Q: The target is type I interferon 1 from Neobatrachia, a group of frogs.

Its sequence is: MAATYSWTVVIFLSLSSIISAQTCKWLHPNQGVVTRQILQNFQQMIPAEDSPGVCLNSNFSLPDLRHLYQITAVQSAAIAVREVGNQTTQFYRRYEERLDYHWPAWERLQELLYYQEQQLSDCIPEGAENQLFIQGISQQFTTLQRILEEQEDEVCARRTAHAEIRRNLLLAGQLLSRMRRQRLQRHLF

The starting minibinder is: MKMTREEIYEYYLEQMRKVKAAGGDNDDALMDLINEMRDAKREQGLLTDADFDEDFDILMKFF

Structure prediction before any mutation:
């Protein structure tokens, strides 16, 4: 009884592991549409008076995430993009009572970021996360929270935060597109 | 041999117009062109902080 069950379970578990380890769904055909919709809904979410922009305030040094574009490993890219999406959602949820959003666009953006997170998680093996990318991303969002909460020029603080997060979302979309292209090219030797 | 920032921009803007004119599902192709433009700027030492904002504005014109 136990021996027979053990052999059939072992065979089944082995096949399941092979199947579940095969592909990253976010590298497939709807990735470009999801990226477009994220960027469109982010733009629509922000009121015109808080339009992302440059301010003359130089009291804060913002960590720069543009080095993430140099990521070449699919797993590292998935970790970075998932964290950007997660931090974006948490940032705007934290300030829902203090900031003005076009609510239907904000609701749609949350759905899109959650969908993207679920797809990217299939590409991230447990225990293989790159902690440096998470730390760098977290530090930038923490700095943006401090700017929003401590800066006397509230309009400038909001516009700065929106501008940086817009750059992060574009960077994430660019990284996903680059990884998709790398996968399509791997069979070309 | 070297292209200015403006020449790189005009070249890739024209490529994006061609992709859009061809019709169909072009979201991936548009993003690929933005990535190629960024790479071209980086290879010539022309990439700046403002390029992310400019890239976003261009991309949204075609989406």
């Amino acid at each position: 009884m136990a021996a027979t069950y053990s052999w059939t379970v072992v065979i089944f578990l082995s096949l399941s592991s092979i199947i579940s380890a095969q592909t990253c769904k976010w590298l497939h055909p709807n990735q470009g549409v999801v990226t477009r919709q994220i960027l469109q809904n982010f733009q629509q979410m922000i009121p015109a008076e808080d339009s992302p922009g440059v301010c003359l305030n130089s009291n804060f040094s913002l960590p720069d995430l543009r080095h993430l574009y140099q990521i070449t490993a699919v797993q590292s890219a998935a970790i970075a993009v998932r964290e950007v999406g997660n931090q974006t959602t948490q940032f705007y949820r934290r300030y829902e009572e203090r900031l003005d959003y076009h609510w239907p666009a904000w609701e749609r953006l949350q759905e899109l970021l959650y969908y993207q997170e679920q797809q990217l998680s299939d590409c991230i093996p447990e225990g293989a996360e790159n902690q440096l990318f998470i730390q760098g991303i977290s530090q930038q969002f923490t700095t943006l929270q401090r700017i929003l909460e401590e800066q006397e020029d509230e309009v400038c603080a909001r516009r700065t935060a929106h501008a940086e997060i817009r750059r992060n979302l574009l960077l994430a979309g660019q990284l996903l597109s680059r990884m998709r292209r790398q996968r399509l090219q791997r069979h070309l030797f | 041999m070297k292209m200015t920032r403006e020449e790189i921009y005009e070249y890739y803007l024209e490529q994006m117009r061609k992709v859009k004119a061809a019709g169909g599902d072009n979201d991936d192709a548009l993003m690929d062109l933005i990535n190629e433009m960024r790479d071209a700027k980086r290879e010539q030492g022309l990439l700046t902080d403002a390029d992310f904002d400019e890239d976003f504005d261009i991309l949204m014109k075609f989406f």

What is the site like?

A: It is mostly helical and rich in arginine, including the target's Arg36, Arg66, Arg166, Arg167 and Arg180. Among these lie nonpolar Leu39 and Leu170, aromatic Tyr69, and polar Gln174 and Ser177. All structures and outcomes here come from computation, not experiment. Each candidate is compared with the parent sequence, the best design so far.

Q: Judge the candidate with Phe56 to Tyr and Phe63 to Gln: does binding drop?

A: Yes, predicted binding drops sharply. In binder helix 3, Tyr56 still rests against the target's Leu39 and Arg166, but hydrogen-bonds to Gln43 where Phe56 packed. In the binder's tail, Gln63 keeps contact with target Arg36 and adds a hydrogen bond. These polar bonds may be poor substitutes for nonpolar packing, though neither mutation can be blamed alone.

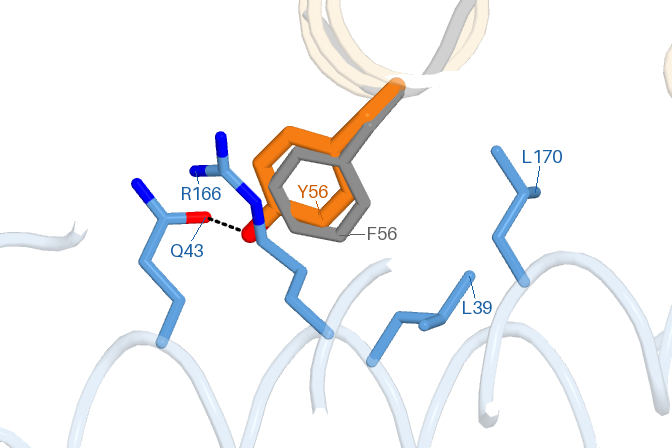
Phe56 to Tyr, with the old side chain gray, the new one orange, and target Leu39, Gln43, Arg166 and Leu170 blue. Here and below, any dashes link polar atoms that lie close in one sampled model; a bond that most other predictions lack is treated as absent in the text.

Q: Would you expect Asp28 to Glu to help this binder engage the target?

A: No, it should hinder engagement. This helix 2 residue keeps its salt bridge to target Arg180 and its hydrogen bond to the backbone of target Gly32, and even gains packing there. The contacts don't explain the loss.

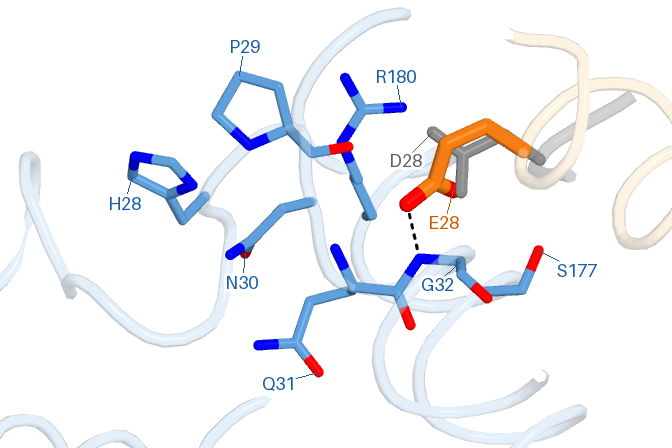
Asp28 to Glu, near target Gly32, Ser177 and Arg180.

Q: Met31 to Lys: keep or toss, binding-wise?

A: Toss; predicted binding is far worse. Met31, in helix 2, nestles against the target's Thr35, Gly173 and Gln174, whereas the lysine candidate cannot be placed reliably. Burying a charge in that snug spot is probably costly.

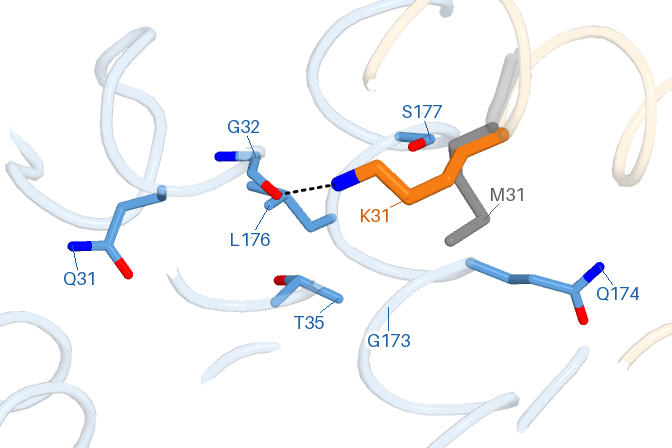
Met31 to Lys, near target Thr35, Gly173 and Gln174.

Q: Does Asp28 to Glu with Met60 to Leu strengthen or weaken the complex?

A: It greatly weakens the modelled complex. Glu28 still pairs with target Arg180 but loses the bond to target Gly32. In helix 3, Met60 touches the target's Leu39 and Gln40, while Leu60 reaches only Leu39. The loss exceeds that from Glu28 alone, so the shorter, branched leucine may add to the cost.

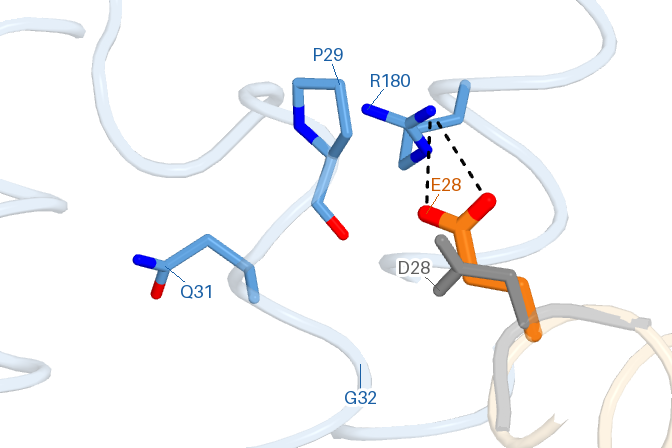
Asp28 to Glu, beside target Pro29, Gly32 and Arg180.

Q: Judge Phe52 to Glu with Met60 to Ile: does binding drop?

A: No, predicted binding holds steady, and the parent sequence stays. Glu52, in helix 3, gives up the ring's contact with target Leu171 but forms a salt bridge with target Arg66. Ile60 keeps methionine's partners and adds target Gln43. The mutations could each be neutral, or they could cancel.

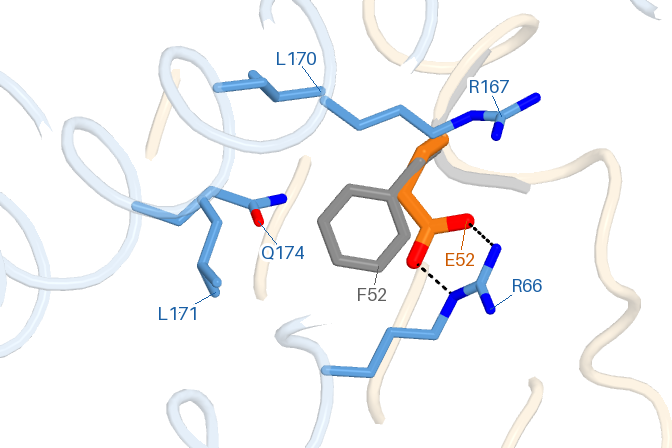
Phe52 to Glu, near target Arg66, Arg167 and Leu171.

Q: Would you expect Phe52 to Glu alone to help?

A: Yes, it should help, and this becomes the parent sequence. Like phenylalanine, glutamate lies against the target's Arg66 and Arg167, but its salt bridge to Arg66 likely suits this positive patch better. Helix 2 also adjusts: binder Asp28 trades its hydrogen bond with target Gly32 for a backbone bond to target Ser177, and binder Met31 reaches target Leu170. By comparison, Ile60 appears to cancel this gain.

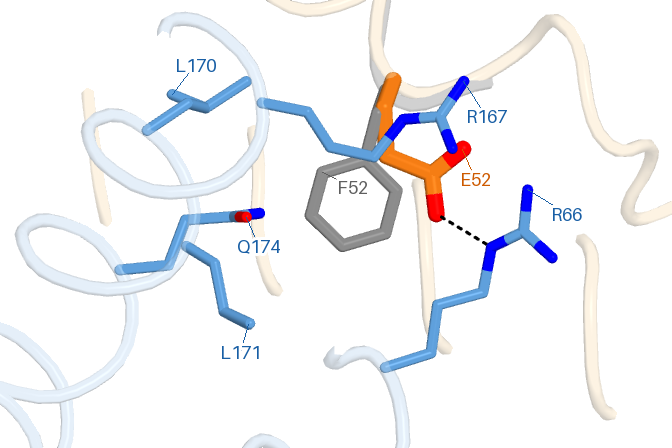
Phe52 to Glu, among target Arg66, Arg167, Leu170 and Leu171.

Q: Glu36 to Met with Arg38 to Met: keep or toss?

A: Toss; computed binding worsens greatly. Both sit in helix 2. Binder position 36 only grazes target Arg181 either way, while Met38 abandons arginine's contact with target Tyr69 for target Gln174. Binder Glu52 also slips off target Arg167. This pair alone cannot show which mutation matters more.

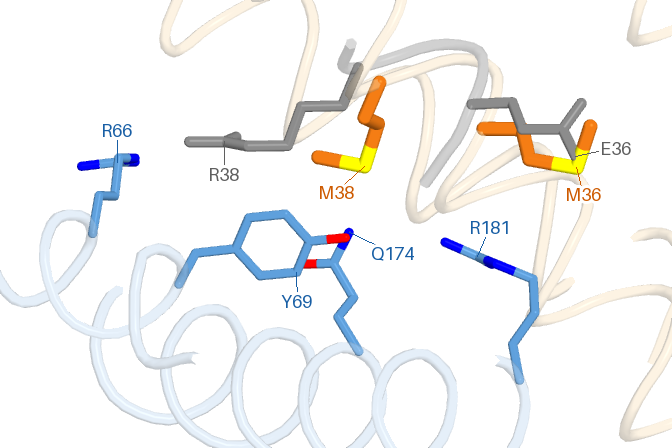
Arg38 to Met and Glu36 to Met, with target Arg66, Tyr69, Gln174 and Arg181.

Q: Does Ile34 to Ser strengthen or weaken the complex?

A: It does neither in the predictions, so Ile34 stays. This helix 2 position exchanges packing against target Gln174 for a hydrogen bond to it, apparently an even trade.

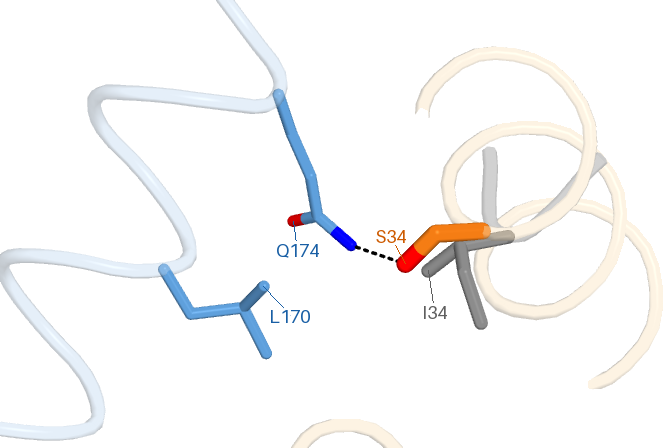
Ile34 to Ser, near target Leu170 and Gln174.

Q: Judge Arg38 to Met by itself: does binding drop?

A: Yes, it is predicted to drop. Methionine removes a positive charge close to target Arg66, but shifts from target Tyr69 to Gln174. Arginine often lies favorably against aromatic rings, which may outweigh the repulsion. The loss is smaller than with Met36 included, suggesting that Met36 carries its own cost.

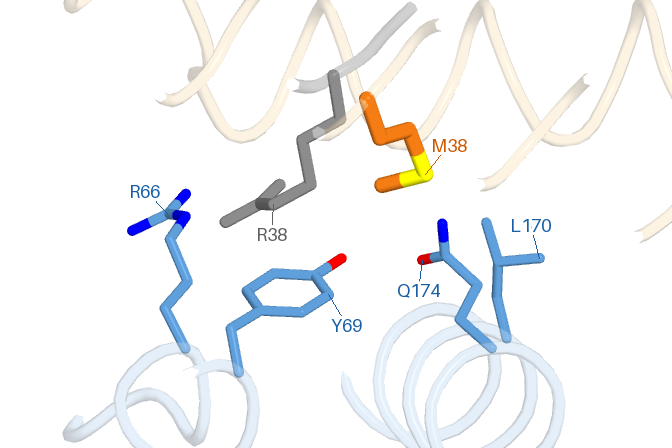
Arg38 to Met, near target Arg66, Tyr69 and Gln174.

Q: Would you expect Glu36 to Gln to help?

A: No, modelled engagement seems unaffected, and Glu36 stays. Either side chain merely brushes target Arg181, so the charge looks dispensable.

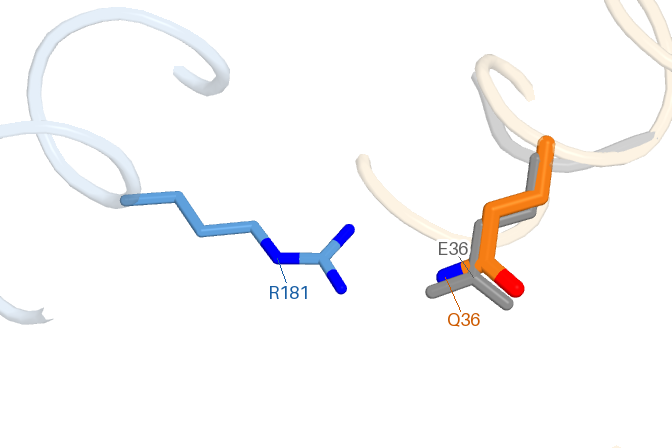
Glu36 to Gln, beside target Arg181.

Q: Arg38 to Met with Phe56 to Tyr: keep or toss?

A: Toss; predicted binding worsens. Met38 again leaves target Tyr69, and Tyr56 swaps target Gln43 for Leu170. The result resembles Met38 alone, so tyrosine offers no rescue and no clear extra harm.

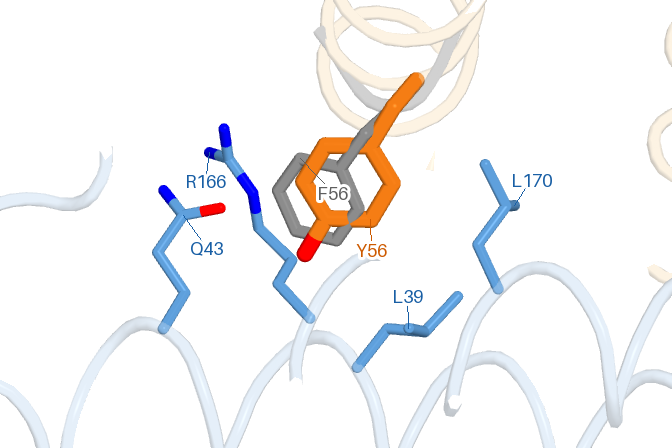
Phe56 to Tyr, with target Leu39, Gln43, Arg166 and Leu170.

Q: Does Arg38 to Ser strengthen or weaken the complex?

A: It weakens the predicted complex. Serine hydrogen-bonds to target Gln174 but does not reach target Tyr69, and binder Arg42 meeting that ring instead is not enough. As with methionine, losing Arg38's own contact is a plausible cause.

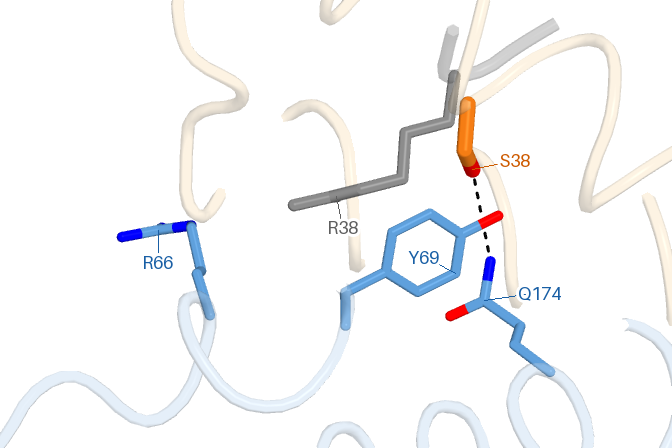
Arg38 to Ser, near target Arg66, Tyr69 and Gln174.

Q: Judge the Phe63 to Glu candidate: does binding drop?

A: Yes, computed binding falls steeply. Phe63 leans on target Arg36, and its backbone hydrogen-bonds to target Gln40; glutamate hardly reaches either. The tail seems to need the ring's broad surface, and a nearby arginine does not guarantee a salt bridge.

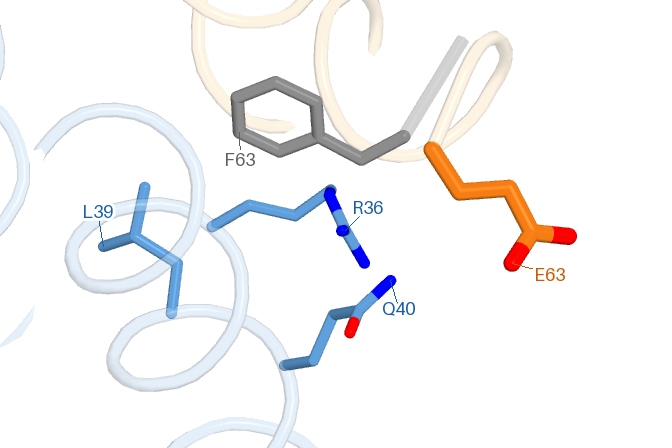
Phe63 to Glu, near target Arg36, Leu39 and Gln40.

Q: Would you expect Asp28 to Glu to help now that the binder carries Glu52?

A: No, it is expected to hinder engagement severely. Asp28 sits against target Ser177 and pairs with target Arg180, while the glutamate candidate has no dependable binding position. With the charge unchanged, the extra length is the likely problem.

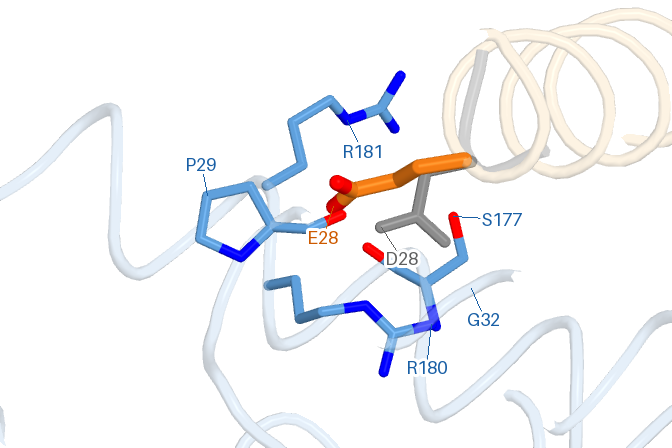
Asp28 to Glu, laid onto the earlier design's pose, with target Gly32, Ser177 and Arg180.

Q: Glu36 to Asp with Phe56 to Lys: keep or toss?

A: Toss; predicted binding is much worse. The placement is too uncertain to read new contacts. Glu36 has little contact to lose, whereas lysine replaces a ring lying against target Leu39, Gln43 and Arg166 and could repel that arginine. Lys56 is the likelier cause, but it is not isolated.

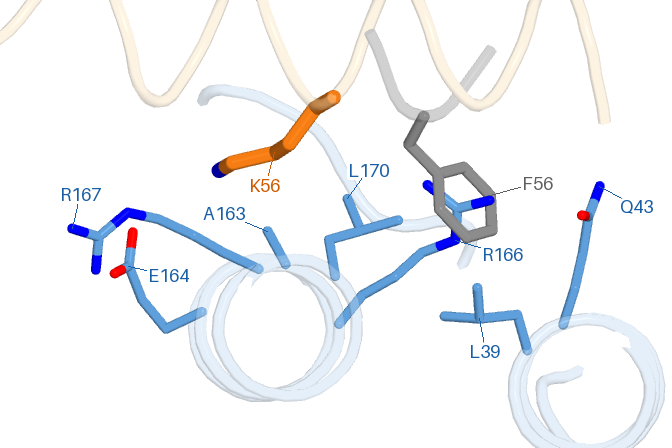
Phe56 to Lys, near target Leu39, Gln43, Arg166 and Arg167.

Q: Does Asn35 to Ser with Asp49 to Lys strengthen or weaken the complex?

A: It strengthens the modelled complex, and both mutations join the parent sequence. In helix 2, the smaller Ser35 keeps a hydrogen bond to target Gln174 and releases target Tyr69, which binder Asp39 now touches. In helix 3, position 49 trades a salt bridge with target Arg66 for one with target Glu164, and lies along target Arg167 despite their like charges. Either rearrangement, or both, could supply the gain.

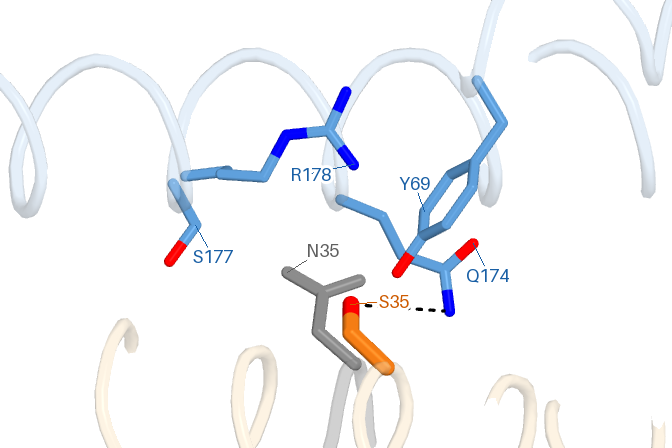
Asn35 to Ser, near target Tyr69, Gln174 and Ser177.

Q: Judge Leu47 to Ile with Phe56 to Met: does binding drop?

A: Yes, predicted binding drops heavily, so neither is kept. Binder position 47, in a loop, only skims target Arg66 before and after. Met56 keeps target Leu39 and Arg166 but exchanges Gln43 for Leu170, and binder Asp28 loses its hydrogen bonding to target Ser177. Losing the ring may unsettle the interface, though Ile47 could contribute.

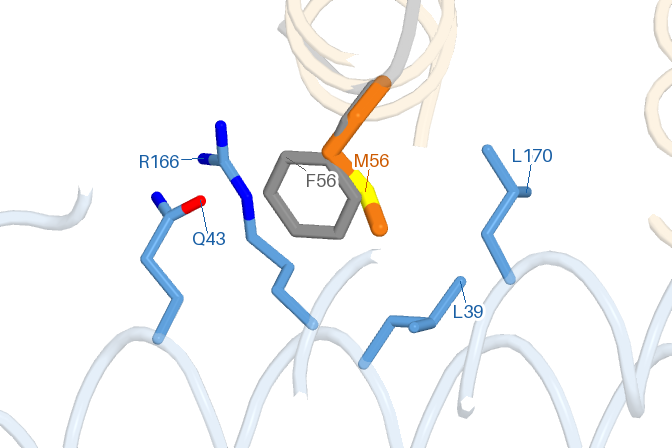
Phe56 to Met, with target Leu39, Gln43, Arg166 and Leu170.

Q: Which design comes out best overall?

A: The one carrying Asn35 to Ser, Asp49 to Lys and Phe52 to Glu. It is predicted to bind far better than the start, with a confidently modelled interface.

Its sequence is: MKMTREEIYEYYLEQMRKVKAAGGDNDDALMDLISEMRDAKREQGLLTKADEDEDFDILMKFF

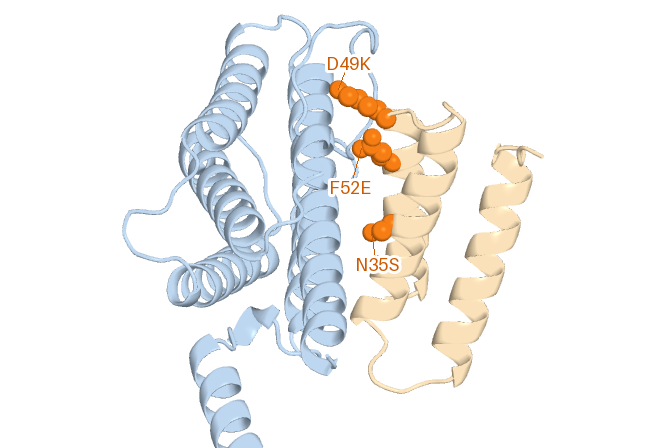
The whole final complex, with the target pale blue, the binder pale orange, and side chains that differ from the start as orange spheres.

Q: What does this target want from a binder?

A: The predictions favor well-placed acids facing its arginines. Binder Asp27 pairs with target Arg36, Asp28 with Arg180, Asp32 with Arg181, Glu52 with Arg66, and Asp53 and Asp57 with the patch around Arg166. They also favor nonpolar packing from binder Met31, Phe56, Met60 and Phe63, and binder Arg38 against target Tyr69. A small, polar Ser35 and a positive Lys49 are favored as a pair, reaching target Gln174 and Glu164.

On the binder, position 34 tolerates serine and position 36 glutamine. The predictions argue against lengthening Asp28, replacing Arg38 with methionine or serine, and putting lysine at 31 or glutamate at 63. Less directly, since the evidence comes from paired mutations, they disfavor branched side chains at 60 and losing the aromatic ring at 56.